The binder, a nanobody, covers a surface of a DUF2007 domain-containing protein made up of a helical face, a neighbouring strand and the loops at both ends of the chain.

Target sequence: MEKNWVKIYTSTNYYQSEMVKQALAGQDIETVLLNKQDSSHRTFGNIEVYVHQSNFSDAIEILILNQIIL

Starting binder: QVQLVESGGGLVQPGGSLRLSCVASGFSFEDSEYYLMGWFRQAPGKEREGLSRIFSGDGGVTSYSDSVKGRFTISRDNAKNTVYLQMNSLKPEDTAVYYCARQEFTPGFEDDHLYWGQGTQVTVSS

This is the structural model for those sequences.
């Protein structure tokens, strides 16, 4: 991941990270998912959601307002 | 390095109020203008519980756990580098050590920096 992208969310549950991605996409915020889970054991590792630095403030506000991060 | 110091804890009767303060000082290696401040608590024999967060951005958006929503209010005073937790309608189950936390975000693959205060005891008892 290039230095101008920021990890904004992480989860061991793929569906939770995917729902975060979709919430941000609905607000026109581009996201990148990085799946670090072991393919043979999906319960290890994280599914990380990244946004570009230029969208960071808007993305965090969306996550807070939807109570995704607490 | 960032240091967080909580104050304002103490003994209070049920139904009472307290205002906690968290003063931030020092500097971080990630000079981020965007960060989250938050309040957490830990009662004896329980896991640490997140209560509230406040974003450093101009909007100052906030979130609350269901257990404290409507009773607790997080706020900030950037000129004093201070975050507050106003606690109203306190109950015996609010008895815990309260911690301030600061989460700074790091671009790229590096993990975020998370800083904790030492905690302040709040006791709600008759």
């Amino acid at each position: 991941m290039e230095k101008n992208w920021v990890k904004i969310y992480t989860s061991t549950n793929y569906y939770q990270s995917e729902m975060v991605k979709q919430a941000l996409a609905g607000q026109d915020i581009e996201t990148v998912l990085l799946n670090k889970q072991d393919s043979s054991h999906r319960t290890f590792g994280n599914i990380e959601v990244y946004v570009h630095q230029s969208n960071f403030s808007d993305a965090i506000e969306i996550l807070i307002l939807n109570q995704i991060i607490l | 390095q960032v240091q967080l110091v909580e104050s304002g804890g103490g003994l209070v009767q049920p139904g009472g109020s307290l205002r906690l303060s968290c003063v931030a000082s020092g500097f971080s290696f990630e000079d981020s203008e965007y960060y989250l401040m938050g309040w957490f608590r830990q009662a004896p024999g329980k896991e640490r519980e997140g209560l509230s967060r406040i974003f450093s951005g101009d909007g100052g958006v906030t979130s609350y756990s269901d257990s404290v929503k409507g009773r607790f209010t997080i706020s900030r005073d950037n000129a004093k580098n201070t975050v507050y937790l106003q606690m109203n309608s306190l109950k015996p189950e609010d008895t815990a050590v309260y911690y301030c936390a600061r989460q700074e975000f790091t671009p790229g693959f590096e993990d975020d920096h998370l800083y904790w205060g030492q905690g302040t005891q709040v006791t709600v008892s008759s």

The binder's CDR1 and CDR2 lie mainly against the target's helix, around Phe56, Ile60 and Ile64, while CDR3 reaches the target's strand from Trp5 to Lys7. Numbering is sequential along each chain, with no antibody scheme. All structures and outcomes here are computed predictions, plausible but untested by experiment. Each variant is compared with its parent, the best design so far.

## Variant 1

Problem: Imagine the starting binder with R53F and V61Q in CDR2 and F105L in CDR3. How would its affinity compare?

Solution: Predicted affinity is lower, so the parent stays. In the parent, Arg53 rests on target Leu70, Val61 on target Glu61, Ile64 and Leu65, and Phe105 on target Phe56 and Ile60. The variant cannot be placed reliably. Polar glutamine and smaller leucine may cover the helix less well, but no swap can be singled out.

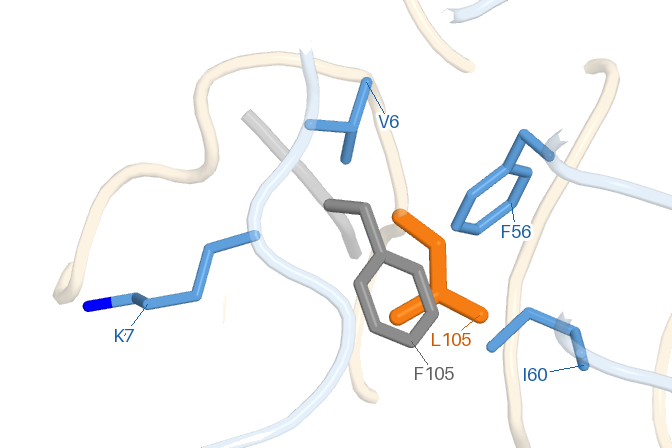
F105L overlaid on the parent's pose, with the old side chain gray, the new one orange, and target Val6, Lys7, Phe56 and Ile60 blue. Throughout, dashed lines are the polar contacts of just the one model drawn; some don't hold up in repeat predictions, and the text doesn't count them.

## Variant 2

Problem: Do G59N in CDR2 and D111Y in CDR3 give better affinity than the parent has?

Solution: No, modelled affinity is poorer, and both are dropped. Binder Gly59 has no stable contact, whereas Asp111 forms a salt bridge with target Lys7. Tyrosine cannot supply that charge, a possible cause, though the variant's binding position is uncertain.

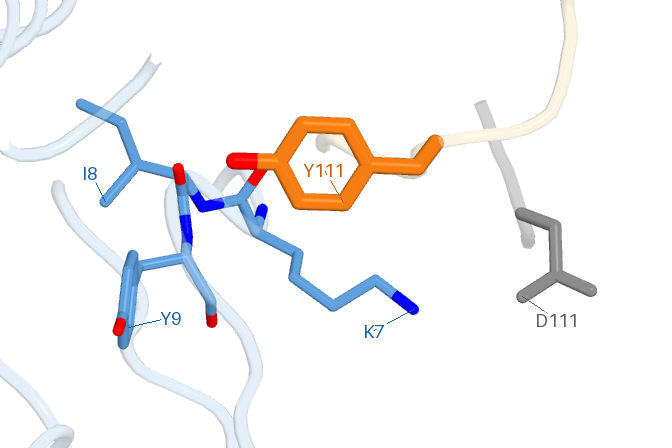
D111Y overlaid on the parent's pose, beside target Lys7, Ile8 and Tyr9.

## Variant 3

Problem: Judge F55Y in CDR2: does binding drop?

Solution: No, predicted binding climbs, and Tyr55 is carried forward. Both rings lie against target Phe56, Ser57, Ile60, Glu61 and Ile64, and binder Leu36 now also reaches target Ile60. Tyrosine keeps the aromatic packing and adds a hydroxyl, which plausibly suits this partly polar patch.

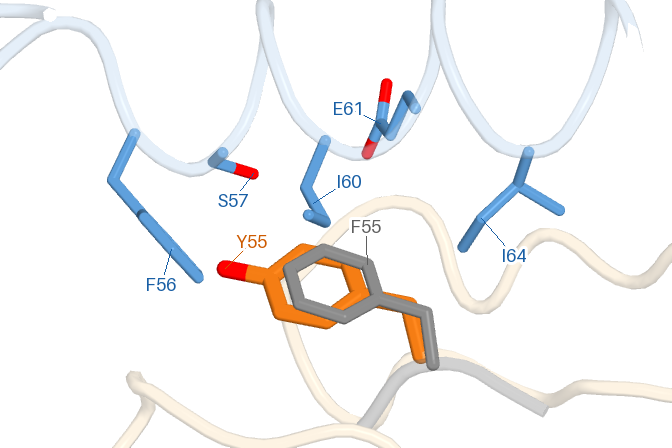
F55Y among target Phe56, Ser57, Ile60, Glu61 and Ile64.

## Variant 4

Problem: Suppose the only change is G59L in CDR2. What happens to affinity?

Solution: It is predicted to be lower, and the parent stands. The glycine has no lasting contact to lose, and the variant yields no dependable pose, so contacts do not explain the result.

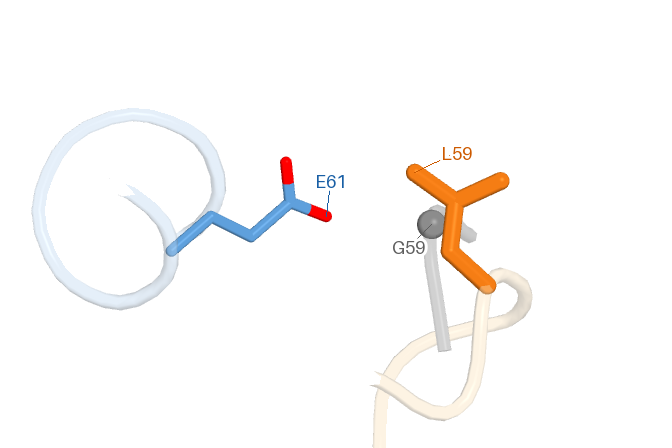
G59L near target Glu61.

## Variant 5

Problem: Does D112N in CDR3 improve affinity?

Solution: Yes, computed affinity is better, and Asn112 joins the parent. Binder Asp112 only grazes target Lys7, while asparagine hydrogen-bonds to that residue's backbone. An amide can donate a hydrogen bond as well as accept one, which may suit the strand better than a carboxylate does. Binder Arg53 also gains a hydrogen bond to the backbone of target Leu70.

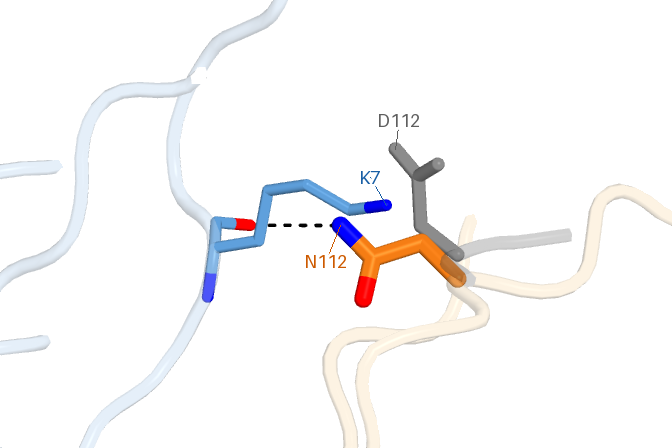
D112N beside target Lys7.

## Variant 6

Problem: Consider R53V in CDR2: does binding drop?

Solution: No, it holds steady in the prediction, and the parent keeps Arg53. Valine gives up the hydrogen bond to target Leu70 but still packs against that residue and adds target Ile64. Elsewhere, binder Tyr34 leaves target Gln53, and binder Phe105 leaves target Ile8 and Ile60. The new hydrophobic contact may offset these losses.

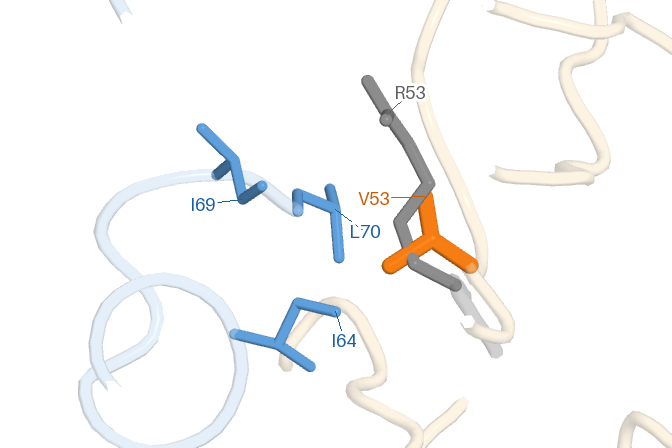
R53V with target Ile64, Ile69 and Leu70.

## Variant 7

Problem: Picture the parent with F109Y in CDR3. How would its affinity compare?

Solution: Expected affinity is roughly unchanged, and the swap is set aside. Neither ring touches the target consistently in this background, so the added hydroxyl probably has nothing to engage.

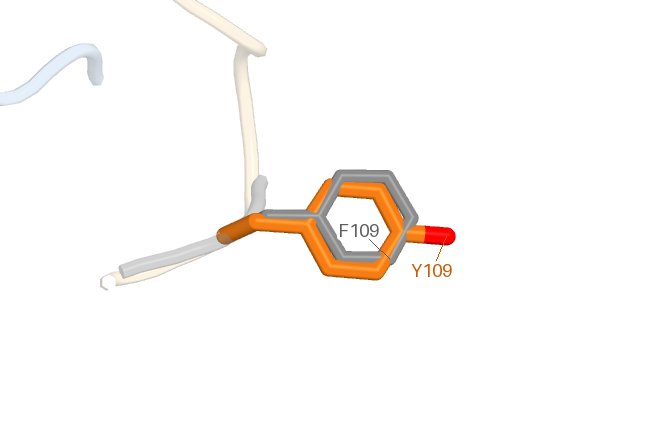
F109Y, with no target residue close enough to draw.

## Variant 8

Problem: Do P107F and N112Y, both in CDR3, give better affinity?

Solution: No, predicted affinity is far poorer, and neither is kept. Binder Phe107 meets target Val6 and Gln53, as proline does. Binder Tyr112 lies against target Lys7 and Thr10 but lacks asparagine's backbone hydrogen bond.

The binder gains contacts at target Ile69 and Leu70, while its Tyr34, Leu36 and Tyr55 lose target Gln53, Ile60 and Glu61, respectively. Two bulky rings may shift it along the surface, though their effects cannot be separated.

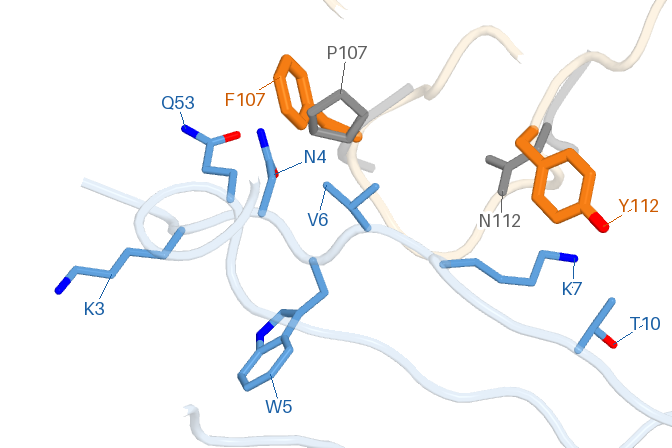
P107F and N112Y with target Lys3 through Lys7, Thr10 and Gln53.

## Variant 9

Problem: Judge G59L again, now on the parent carrying Asn112: does binding drop?

Solution: Yes, modelled binding drops sharply, and Gly59 stays. Leucine just brushes target Glu61, where glycine makes no regular contact. So small a difference in contacts does not account for the loss.

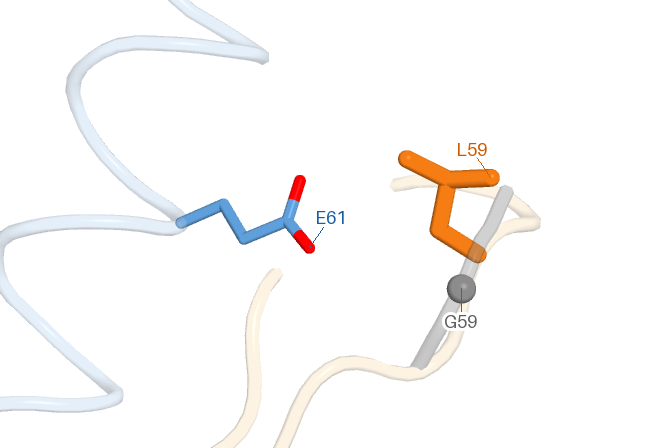
G59L beside target Glu61.

## Variant 10

Problem: Imagine R53F and Y55H in CDR2 together with E110Y in CDR3. Where does affinity end up?

Solution: It is predicted to be lower, so the parent remains. Binder Phe53 still touches target Leu70, without arginine's hydrogen bond. The parent's Tyr55 now hydrogen-bonds to target Ser57; histidine bonds to target Glu61 instead and loses target Phe56. Binder Tyr110 merely skims target Lys7.

Binder Leu36 and Val61 also lose target Ile60 and Ile64, respectively. Thinner coverage of the helix is a reasonable explanation for the combined result.

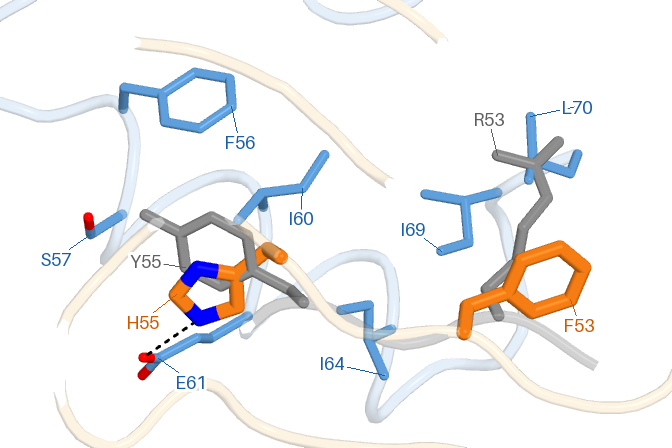
Y55H and R53F with target Phe56, Ser57, Ile60, Glu61, Ile64, Ile69 and Leu70.

## Variant 11

Problem: Does E110I alone give better affinity?

Solution: No, computed affinity is far poorer, and the swap is discarded. Binder Glu110 has no stable partner on the target, and isoleucine hardly reaches target Lys7, so contacts say little. A branched hydrophobic side chain might disturb the shape of CDR3.

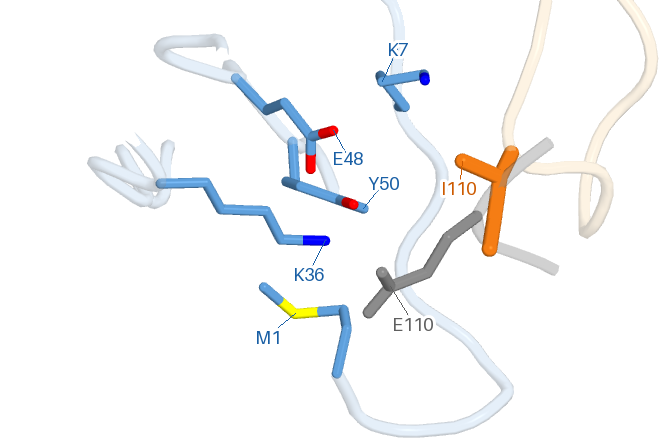
E110I with target Met1, Lys7, Lys36, Glu48 and Tyr50.

## Variant 12

Problem: Take R53V, F109Y and E110G together: does binding drop?

Solution: No, predicted binding climbs, and all three enter the parent. Binder Val53 again trades the hydrogen bond to target Leu70 for packing on target Ile64, while staying against Leu70. Binder Tyr109 now rests on target Met1, and Gly110, like the glutamate, makes no persistent contact.

The first two swaps are each neutral alone, which points to E110G or to the combination. Glycine may let CDR3 settle more easily, but it is not tested by itself.

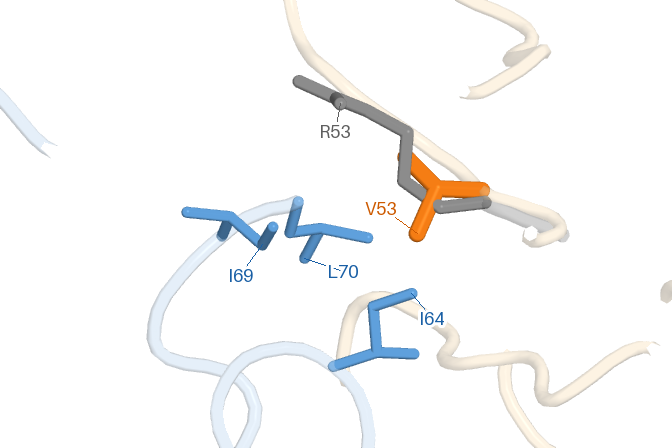
R53V beside target Ile64, Ile69 and Leu70.

## Variant 13

Problem: Suppose the parent receives Y34F in CDR1 and F105V in CDR3. How would affinity compare?

Solution: Modelled affinity is much lower, and both are rejected. Without its hydroxyl, binder residue 34 keeps target Phe56 but loses Gln53. Binder Phe105 spans target Val6, Ile8, Phe56 and Ile60, whereas valine reaches only Val6 and Phe56. A large ring probably fills the space between strand and helix better, although either swap could drive the loss.

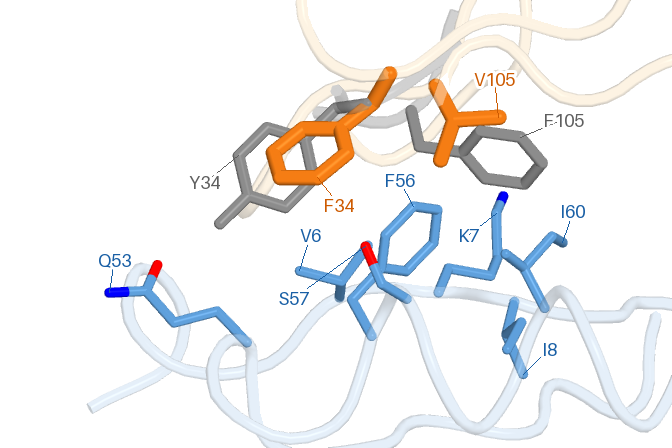
F105V and Y34F with target Val6, Lys7, Ile8, Gln53, Phe56, Ser57 and Ile60.

## Variant 14

Problem: Do G108Q and D111F in CDR3 improve affinity?

Solution: No, it is expected to be poorer, and the parent is unchanged. Binder Gly108 makes backbone-to-backbone hydrogen bonds with target Lys3 and Trp5. Glutamine loses these and only grazes target Val6 and Gln53, perhaps because the pairing needs a backbone shape that glycine adopts easily.

Binder Phe111 packs against target Ile8, replacing aspartate's faint touch on Lys7. Meanwhile, binder Leu36 loses target Ile60, and binder Tyr55 loses target Phe56 and Ser57.

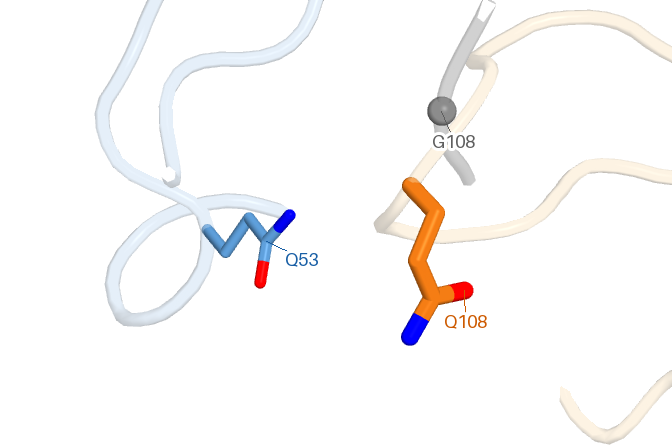
G108Q near target Gln53, with the parent overlaid on the variant's pose.

## Variant 15

Problem: Judge T106V with Y109L in CDR3: does binding drop?

Solution: No, computed binding holds steady, and neither is adopted. Binder Val106 brushes target Val6, where threonine has no regular contact, and binder Leu109 keeps target Met1 while adding Tyr50. Binder Gly108 loses its bond to target Lys3, so gains and losses may cancel.

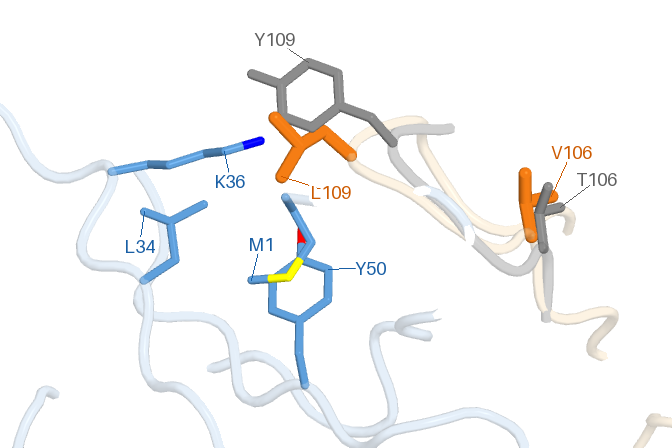
Y109L and T106V with target Met1, Leu34, Lys36 and Tyr50.

## Variant 16

Problem: Imagine Y55K in CDR2 with P107S in CDR3. How does affinity compare with the parent's?

Solution: Predicted affinity is lower, so the parent stays. Binder Lys55 keeps the hydrogen bond to target Ser57 and packing on Ser57 and Ile60, but loses Phe56, Glu61 and Ile64. Binder Ser107 exchanges proline's contact with target Val6 for a hydrogen bond to the backbone of target Lys3. A backbone hydrogen bond from binder Tyr64 to target Gln67 also disappears. The polar contacts seem not to repay the packing of the two rings.

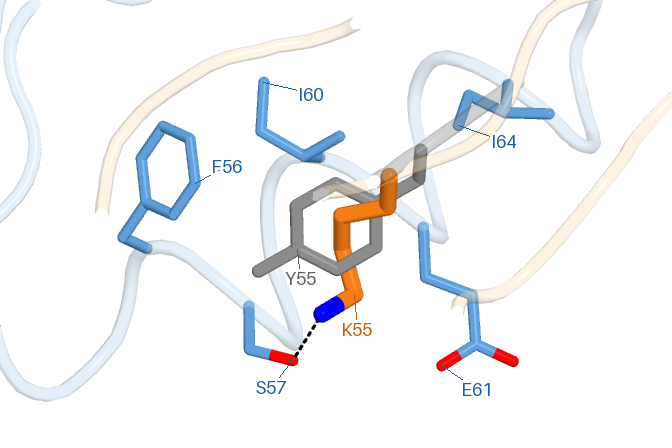
Y55K among target Phe56, Ser57, Ile60, Glu61 and Ile64.

## Variant 17

Problem: Do F29S in CDR1 and G59L in CDR2 give better affinity?

Solution: Yes, modelled affinity is better, and both are kept. Binder residue 29 has no stable target contact in either form, and Leu59 again only brushes target Glu61. Binder Ser63, in the framework, gains a hydrogen bond to the backbone of target Ile69, while binder Leu36 and Phe105 both lose target Ile60.

G59L alone is unfavorable on two earlier parents, so the reversal may come from F29S or from the swaps inherited since. The contacts do not settle which.

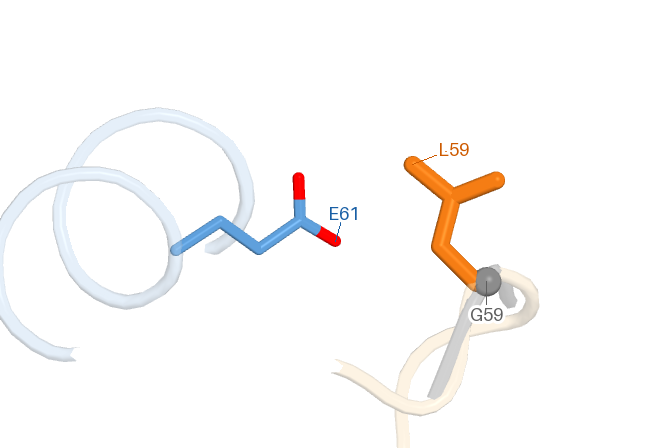
G59L next to target Glu61.

## The resulting design

Variant 17 is the best design overall, predicted to bind far better than the start and modelled with a confident interface. It carries F29S, R53V, F55Y, G59L, F109Y, E110G and D112N.

Final binder: QVQLVESGGGLVQPGGSLRLSCVASGFSSEDSEYYLMGWFRQAPGKEREGLSVIYSGDLGVTSYSDSVKGRFTISRDNAKNTVYLQMNSLKPEDTAVYYCARQEFTPGYGDNHLYWGQGTQVTVSS

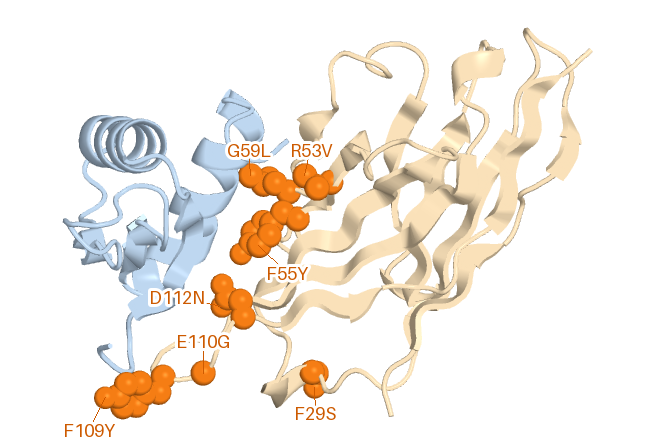
The whole final complex, with the target pale blue, the binder pale orange and side chains that differ from the start as orange spheres.

## What this target wants

On the helix, the predictions favor broad aromatic and hydrophobic coverage. Tyrosine is the preferred residue tried at binder position 55, lying across the target from Phe56 to Ile64 and hydrogen-bonding to Ser57. Binder Tyr34 and Phe105 share target Phe56, and binder Val61 covers target Ile64 and Leu65. At the target's tail, binder position 53 accepts valine or arginine, and binder Ser63 bonds to the backbone.

Along the strand, they favor compact residues and hydrogen bonds to the target's backbone: binder Gly108 pairs with target Lys3 and Trp5, and binder Asn112 with target Lys7, while binder Pro107 rests on target Val6. Binder position 109 appears tolerant of phenylalanine, tyrosine or leucine.

The predictions disfavor isoleucine at binder position 110 and support Leu59 only in the final combination. They also argue against histidine or lysine at 55, a smaller side chain at 105, and added bulk at 107, 108, 111 or 112, though these warnings all come from swaps made in groups.